# Fitting a minibinder to an SCP domain-containing protein from Rhizoctonia solani

The surface covered by this 64-residue minibinder centred on an exposed strand edge of an SCP domain-containing protein from Rhizoctonia solani, bordered by helices and loops. All structures and binding outcomes described here came from computation rather than experiment.

Target sequence: MRQLSYASIFISSLATSACATPLSPVHTYTIRQENDYSDAHNSFRAQHGADGLTWSAELEAKAQNWANGCIFEHGSTGENLAAGTGDFSAAAAVKLWTDEIDQYDPNNPQPSHFTQVVWKSTTQLGCAVARCPAGTIYQEAESSYHVCEYAPPGNVIGEFPENVQK

Starting binder sequence: MERRYRLESREEAEALSEALRKGLDHPLAKEVAEAIKSGWQVHIWRFYYDEDDEGDVYEVILTR

Modelled complex:
């Protein structure tokens, strides 16, 4: 009658308490996603003369709330969006954005995902991913929907020379 | 193999997003639907300029 209570007791007390000091499954997932976005941003920013971004739980919550809506639209300024079918990781999303460096001309600067990623005066980052079912972003397929929020927002017209180093 | 399509207005971006979501008869949305069925990965990204959303940019990337 009460067999599940027996299982909970033996699970918590024994097997992996010393090895299970890792964060909770939800906390572990959140920390791993944060690192994937932060590491990709900050490694790339270091190559382009920009200081590392500090992770913001407030921007992360904003990004998660927006991503969970599964509507491929901007919710605010200072925001990078990407959605993809199949396996589409945080690192792959950031790489998709930073690959736009090939299109950047310092003599005729144009805004892009790359320019927001490396925007020198941006100091904070928060990102999230949602799994969006078929019929939301793509009619035919489930997608991973990545949202990154940046503060202060970059891509300000007239400010590219001092904020973007190629 | 990669195909890349770029939209440069908010109206075009919103029309494509709706067509992708609802499976509407939009040329690029139909191409995306066929690509998914044929095993391509599809990625879309979007940002807008800080000038009141007038400079919205939307790209669709098909890879195989």
């Amino acid at each position: 009658m009460r067999q599940l209570s027996y299982a909970s007791i033996f699970i918590s007390s024994l097997a992996t308490s010393a090895c299970a000091t890792p964060l909770s499954p939800v906390h572990t997932y959140t920390i791993r996603q944060e690192n994937d976005y932060s590491d990709a941003h900050n490694s790339f920013r270091a190559q382009h003369g920009a200081d590392g971004l500090t992770w913001s739980a407030e921007l992360e919550a904003k990004a998660q709330n927006w991503a969970n809506g599964c509507i491929f639209e901007h919710g605010s300024t200072g925001e990078n969006l990407a959605a993809g079918t199949g396996d589409f990781s945080a690192a792959a999303a950031v790489k998709l954005w930073t690959d736009e460096i090939d299109q950047y001309d310092p003599n005729n600067p144009q805004p892009s995902h790359f320019t927001q990623v490396v925007w020198k005066s941006t100091t904070q980052l928060g990102c999230a991913v949602a799994r969006c079912p078929a019929g939301t972003i793509y009619q035919e397929a489930e997608s991973s929907y990545h949202v990154c929020e940046y503060a202060p927002p970059g891509n300000v017209i007239g400010e590219f020379p001092e904020n973007v180093q190629k | 193999m990669e195909r890349r399509y770029r939209l440069e207005s908010r109206e075009e971006a919103e029309a494509l997003s709706e067509a992708l979501r609802k499976g509407l008869d939009h040329p690029l949305a139909k191409e995306v639907a066929e690509a998914i069925k044929s095993g391509w990965q599809v990625h879309i990204w979007r940002f807008y300029y800080d000038e009141d959303d007038e400079g919205d940019v939307y790209e669709v990337i098909l890879t195989r």

The binder's second strand paired with the target's backbone at L81, A83 and T85, while its helices met the target loop from T136 to A141. Below, residues numbered up to 64 belong to the binder and higher numbers to the target. Each variant was built on, and compared with, the current lead, initially the starting design.

## F47L and D56F

Combining F47L and D56F left predicted affinity essentially unchanged. In the second strand, leucine preserved phenylalanine's contacts with the target's P111, S112 and H113, suggesting that an aromatic ring was dispensable. Loop residue D56 had only grazed H74, and F56 found no lasting partner. Neither mutation was kept.

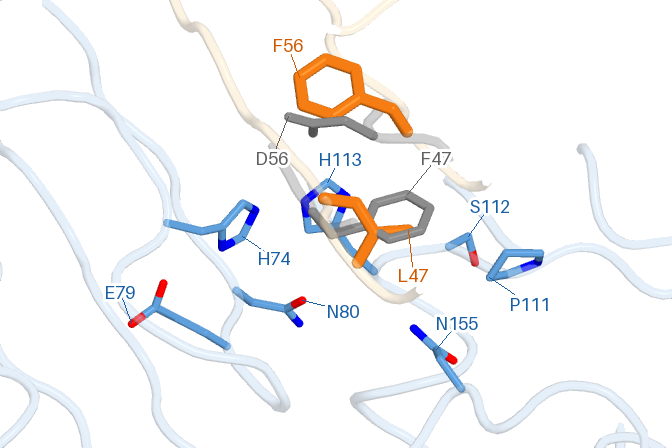
F47L and D56F near target H74, P111 and H113, with old side chains gray, new ones orange and target residues blue. Here and below, any dashes link polar atoms that lie close in one sampled model; the discussion ignores those that don't recur across predictions.

## W45A

With W45A, predicted affinity rose sharply. The tryptophan, midway along the second strand, had pressed against the target's A82, L96, W97, E100 and H113 and hydrogen-bonded to E100. Alanine touched this patch only lightly, while neighbouring R46 gained contact with L81. The large ring had probably crowded the interface, so an extensive set of contacts need not mean a good fit. This variant became the current lead.

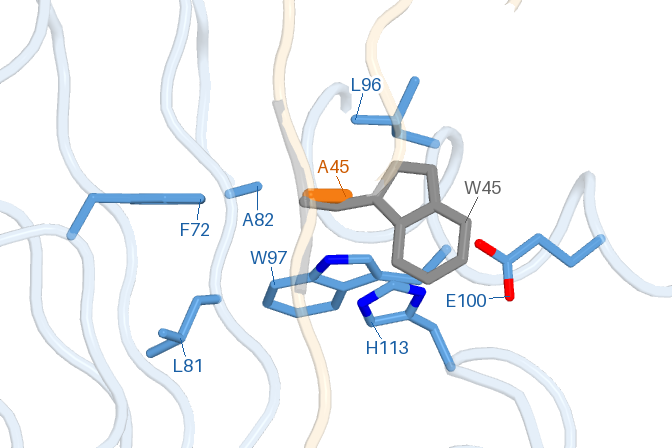
W45A beside target A82, L96, W97, E100 and H113.

## K37R and H43V

The variant carrying K37R and H43V was a better predicted binder. In the second helix, K37 had scarcely reached the target's E140, whereas arginine formed a salt bridge with it. Valine, well suited to strands, retained histidine's contacts with G84 and F88, though not L96. Nearby, Q41 gained hydrogen bonds to the backbone of T85 and D87. Either mutation could have been responsible, and both were carried forward.

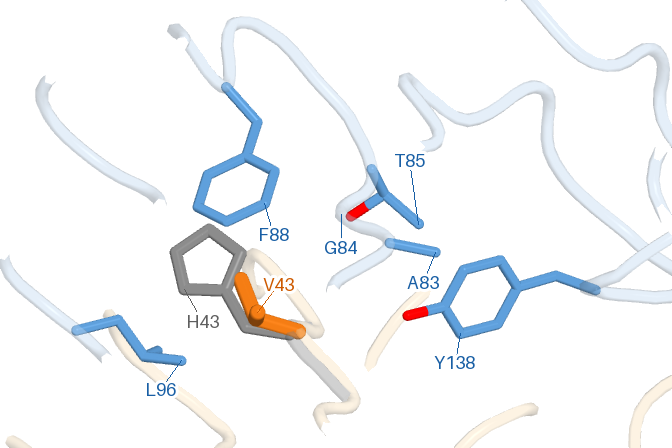
H43V near target G84, F88 and L96.

## Y48R

Y48R made no appreciable difference to predicted affinity. In the loop after the second strand, arginine lost tyrosine's contact with the target's T77 but still lay against H74. The backbone hydrogen bond to H74, which needs no particular side chain, also survived. The current lead stood.

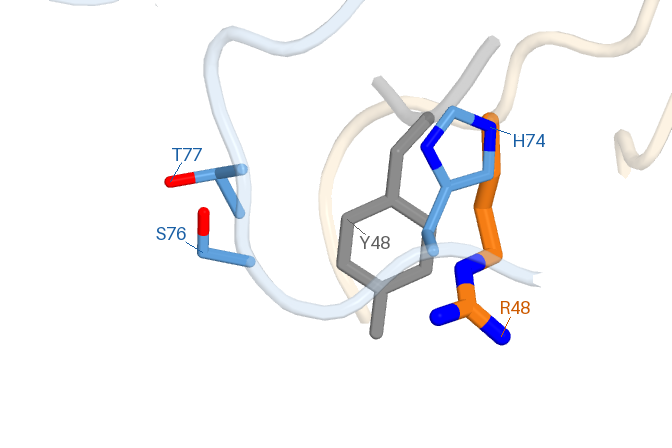
Y48R beside target H74, S76 and T77.

## V42W

V42W produced a far poorer predicted binder and was discarded. Valine had nestled against the target's Y138, with its backbone hydrogen-bonded to T85 and Y138. Tryptophan lost all of this and merely brushed D87, while I44 also lost interactions with A83 and Y138. The ring was apparently too large for the site and disturbed the strand pairing.

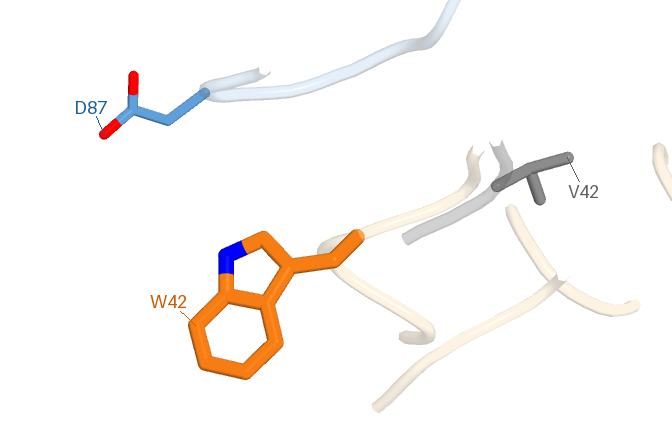
V42W near target D87, with the old binder laid onto the new pose.

## K22M

Predicted affinity held steady with K22M. Both lysine and methionine, in the first helix, only skimmed the target's Q139, so removing the charge seemingly mattered little. The mutation was not retained.

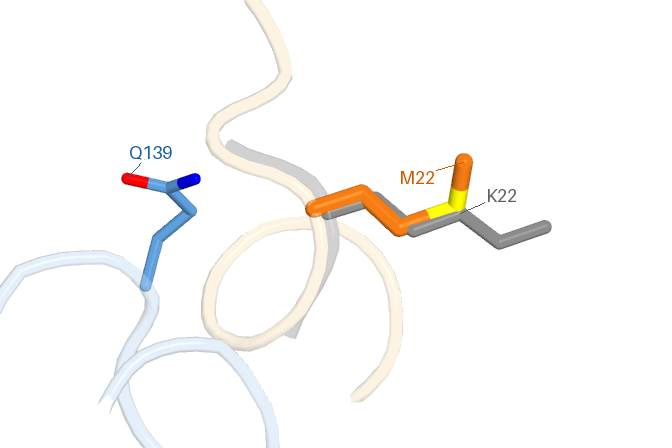
K22M beside target Q139.

## A33L

The A33L variant was about as good a predicted binder as the current lead. Leucine reached from the second helix to rest against the target's E140, which alanine had hardly met. A charged partner may offer little reward for added hydrophobic surface. Alanine stayed.

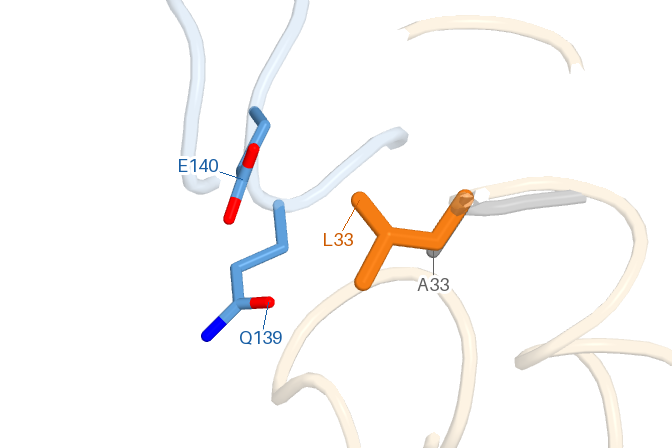
A33L near target Q139 and E140.

## S17Y and A45T

Predicted affinity fell when S17Y was paired with A45T. In the first helix, tyrosine lay against the target's F72 but gave up serine's hydrogen bond to its backbone, and Y58 lost contact with that residue. Threonine, like alanine, made only glancing contacts at position 45. The lost bond or the branched side chain could explain the decline, and both mutations were dropped.

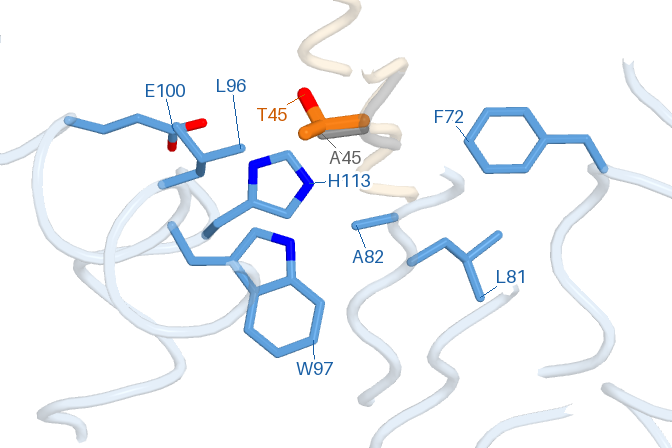
A45T facing target A82, W97, E100 and H113.

## V32W and A45R

Together, V32W and A45R gave a much poorer predicted binder, for which no reliable bound arrangement emerged. V32, in the second helix, had contacted the target's Y138, and A45 faced the patch around W97. Both replacements added bulk, making crowding plausible, but neither could be blamed individually. The current lead remained.

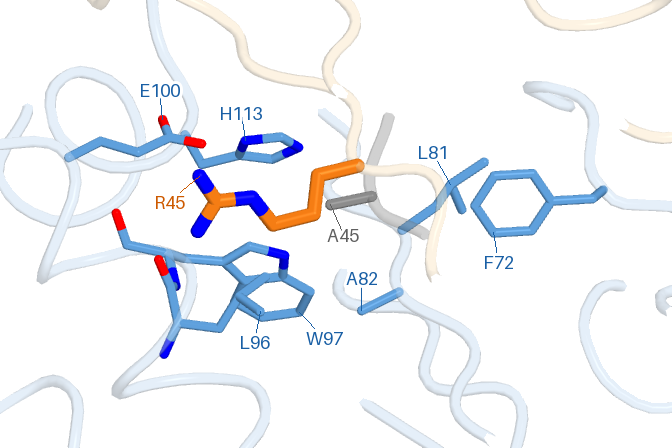
A45R near target L96, W97 and E100, with the variant laid onto the earlier design's pose.

## R37H and F47L

R37H with F47L neither raised nor lowered predicted affinity noticeably. Histidine lost arginine's salt bridge to the target's E140, although A33 and I36 regained contact there. Leucine again covered P111, S112 and H113, this time without the backbone bond to H74. The salt bridge thus appeared dispensable in this combination, which was not adopted.

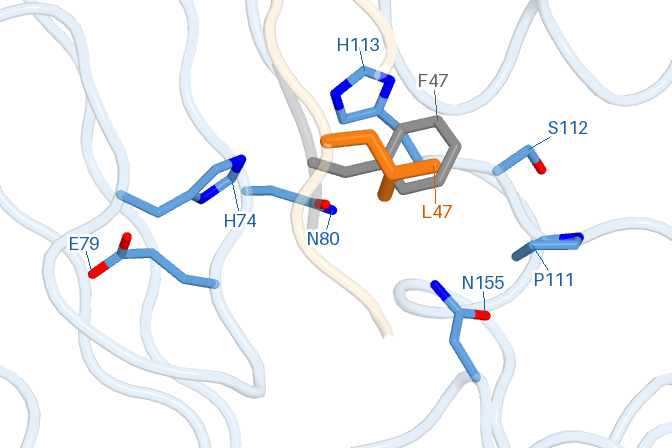
F47L beside target P111, S112 and H113.

## W40Q and Y49W

A poorer predicted binder resulted from W40Q and Y49W, in the loops flanking the second strand. Position 40 remained at the fringe of the target's T85, and W49 met P111 and I157 just as tyrosine had. These contacts did not explain the decline. Neither mutation was kept.

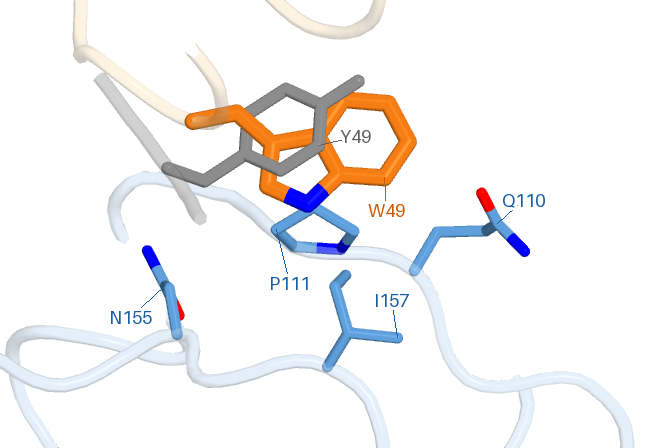
Y49W near target P111 and I157.

## I44L and R46P

Predicted affinity dropped steeply with I44L and R46P, both in the second strand. Leucine kept isoleucine's backbone bonds but no longer fitted against the target's A83. Proline lost arginine's hydrogen bonds to the backbone of F72 and L81, along with contact with H74. Lacking an amide hydrogen, proline pairs poorly in strands and was the likelier culprit, although it was not tested alone. The pair was rejected.

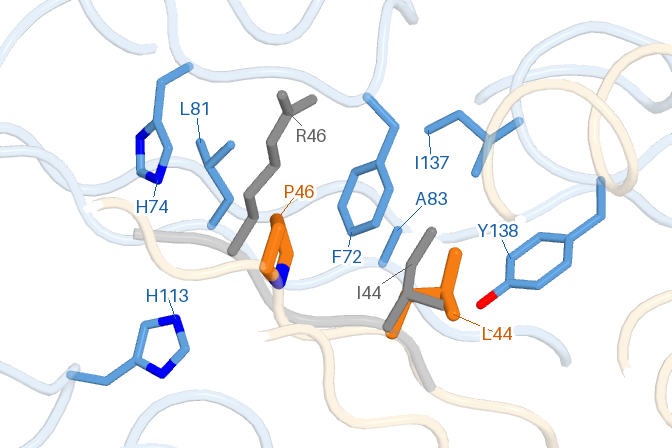
I44L and R46P near target F72, H74, L81 and A83.

## Q41L and D56N

The Q41L and D56N variant was a poorer predicted binder and was set aside. At the start of the second strand, glutamine had hydrogen-bonded to the target's backbone at T85 and D87, which leucine's nonpolar side chain could not do. Position 56 had no persistent contact before or after, so those lost bonds were the more probable cause.

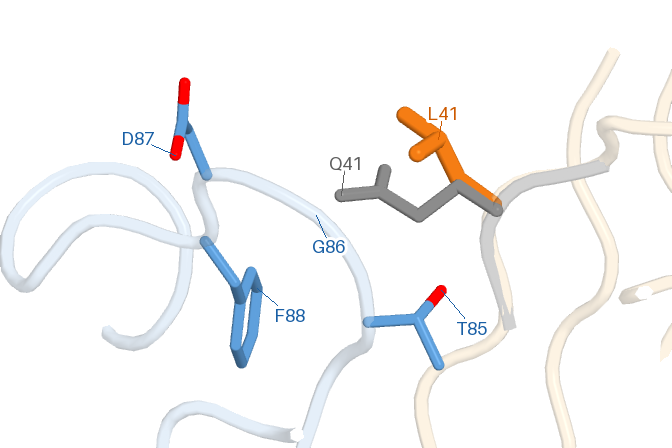
Q41L beside target T85, G86 and D87.

## S17N and V57I

Predicted affinity rose with S17N and V57I. Asparagine preserved serine's hydrogen bond to the backbone of the target's F72 and also settled against that residue, combining what serine and tyrosine had offered separately. In the third strand, isoleucine just reached P111, where valine had made no lasting contact. Their individual contributions were unresolved, and both entered the current lead.

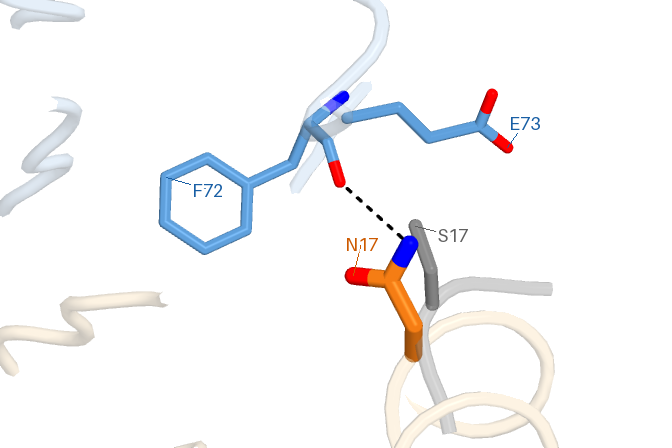
S17N beside target F72 and E73.

## Y58I

Y58I lowered predicted affinity. Isoleucine still touched the target's F72 from the third strand, but N17 no longer rested against it. Tyrosine's broad ring may have organised this cluster more effectively, and it was retained.

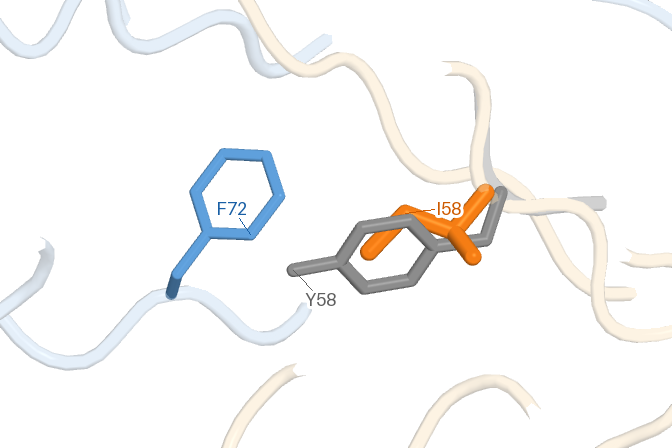
Y58I against target F72.

## V32Y and V43Y

Introducing V32Y and V43Y made a far poorer predicted binder. Y32 still met the target's Y138, and Y43 met G84, F88 and L96, as the valines did in the current lead. However, Q41 lost its hydrogen bonds to T85 and D87, and V42 lost side-chain contact with Y138. One or both rings probably displaced these neighbours, and the valines stayed.

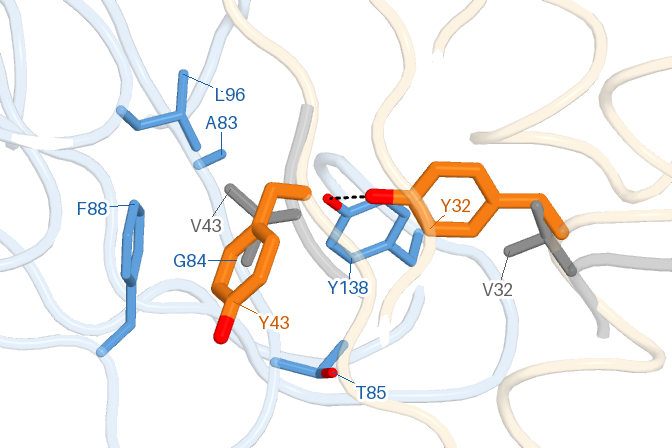
V43Y and V32Y near target G84, F88, L96 and Y138.

## What the predictions favor

The best design carried S17N, K37R, H43V, W45A and V57I. It was a far better predicted binder than the starting design, with a confidently modelled interface.

Final binder sequence: MERRYRLESREEAEALNEALRKGLDHPLAKEVAEAIRSGWQVVIARFYYDEDDEGDIYEVILTR

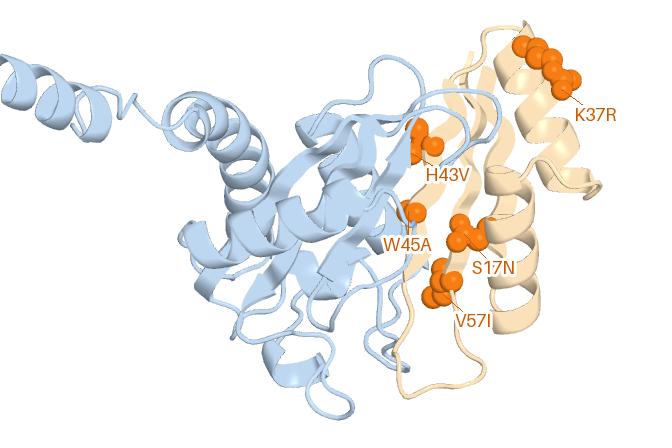
The final complex, with the target pale blue, the binder pale orange and side chains that differ from the start as orange spheres.

Against this target, the predictions favor a binder strand that pairs closely with the backbone around A83 and T85 and presents compact side chains: valine at 42 and 43, isoleucine at 44 and, most clearly, alanine at 45. Binder V32 and I36 help enclose the target's Y138. Around the target's F72, the preferred combination is a small hydrogen-bonding residue at 17, arginine at 46 and tyrosine at 58, while glutamine at 41 satisfies exposed target backbone at the strand's other end.

Binder positions 22, 33, 37, 47 and 48 appear more tolerant. The predictions argue against bulky residues at 42 and 45 and, with less certainty because the mutations came in pairs, against large rings at 32 and 43, proline within the pairing strand and a nonpolar side chain at 41.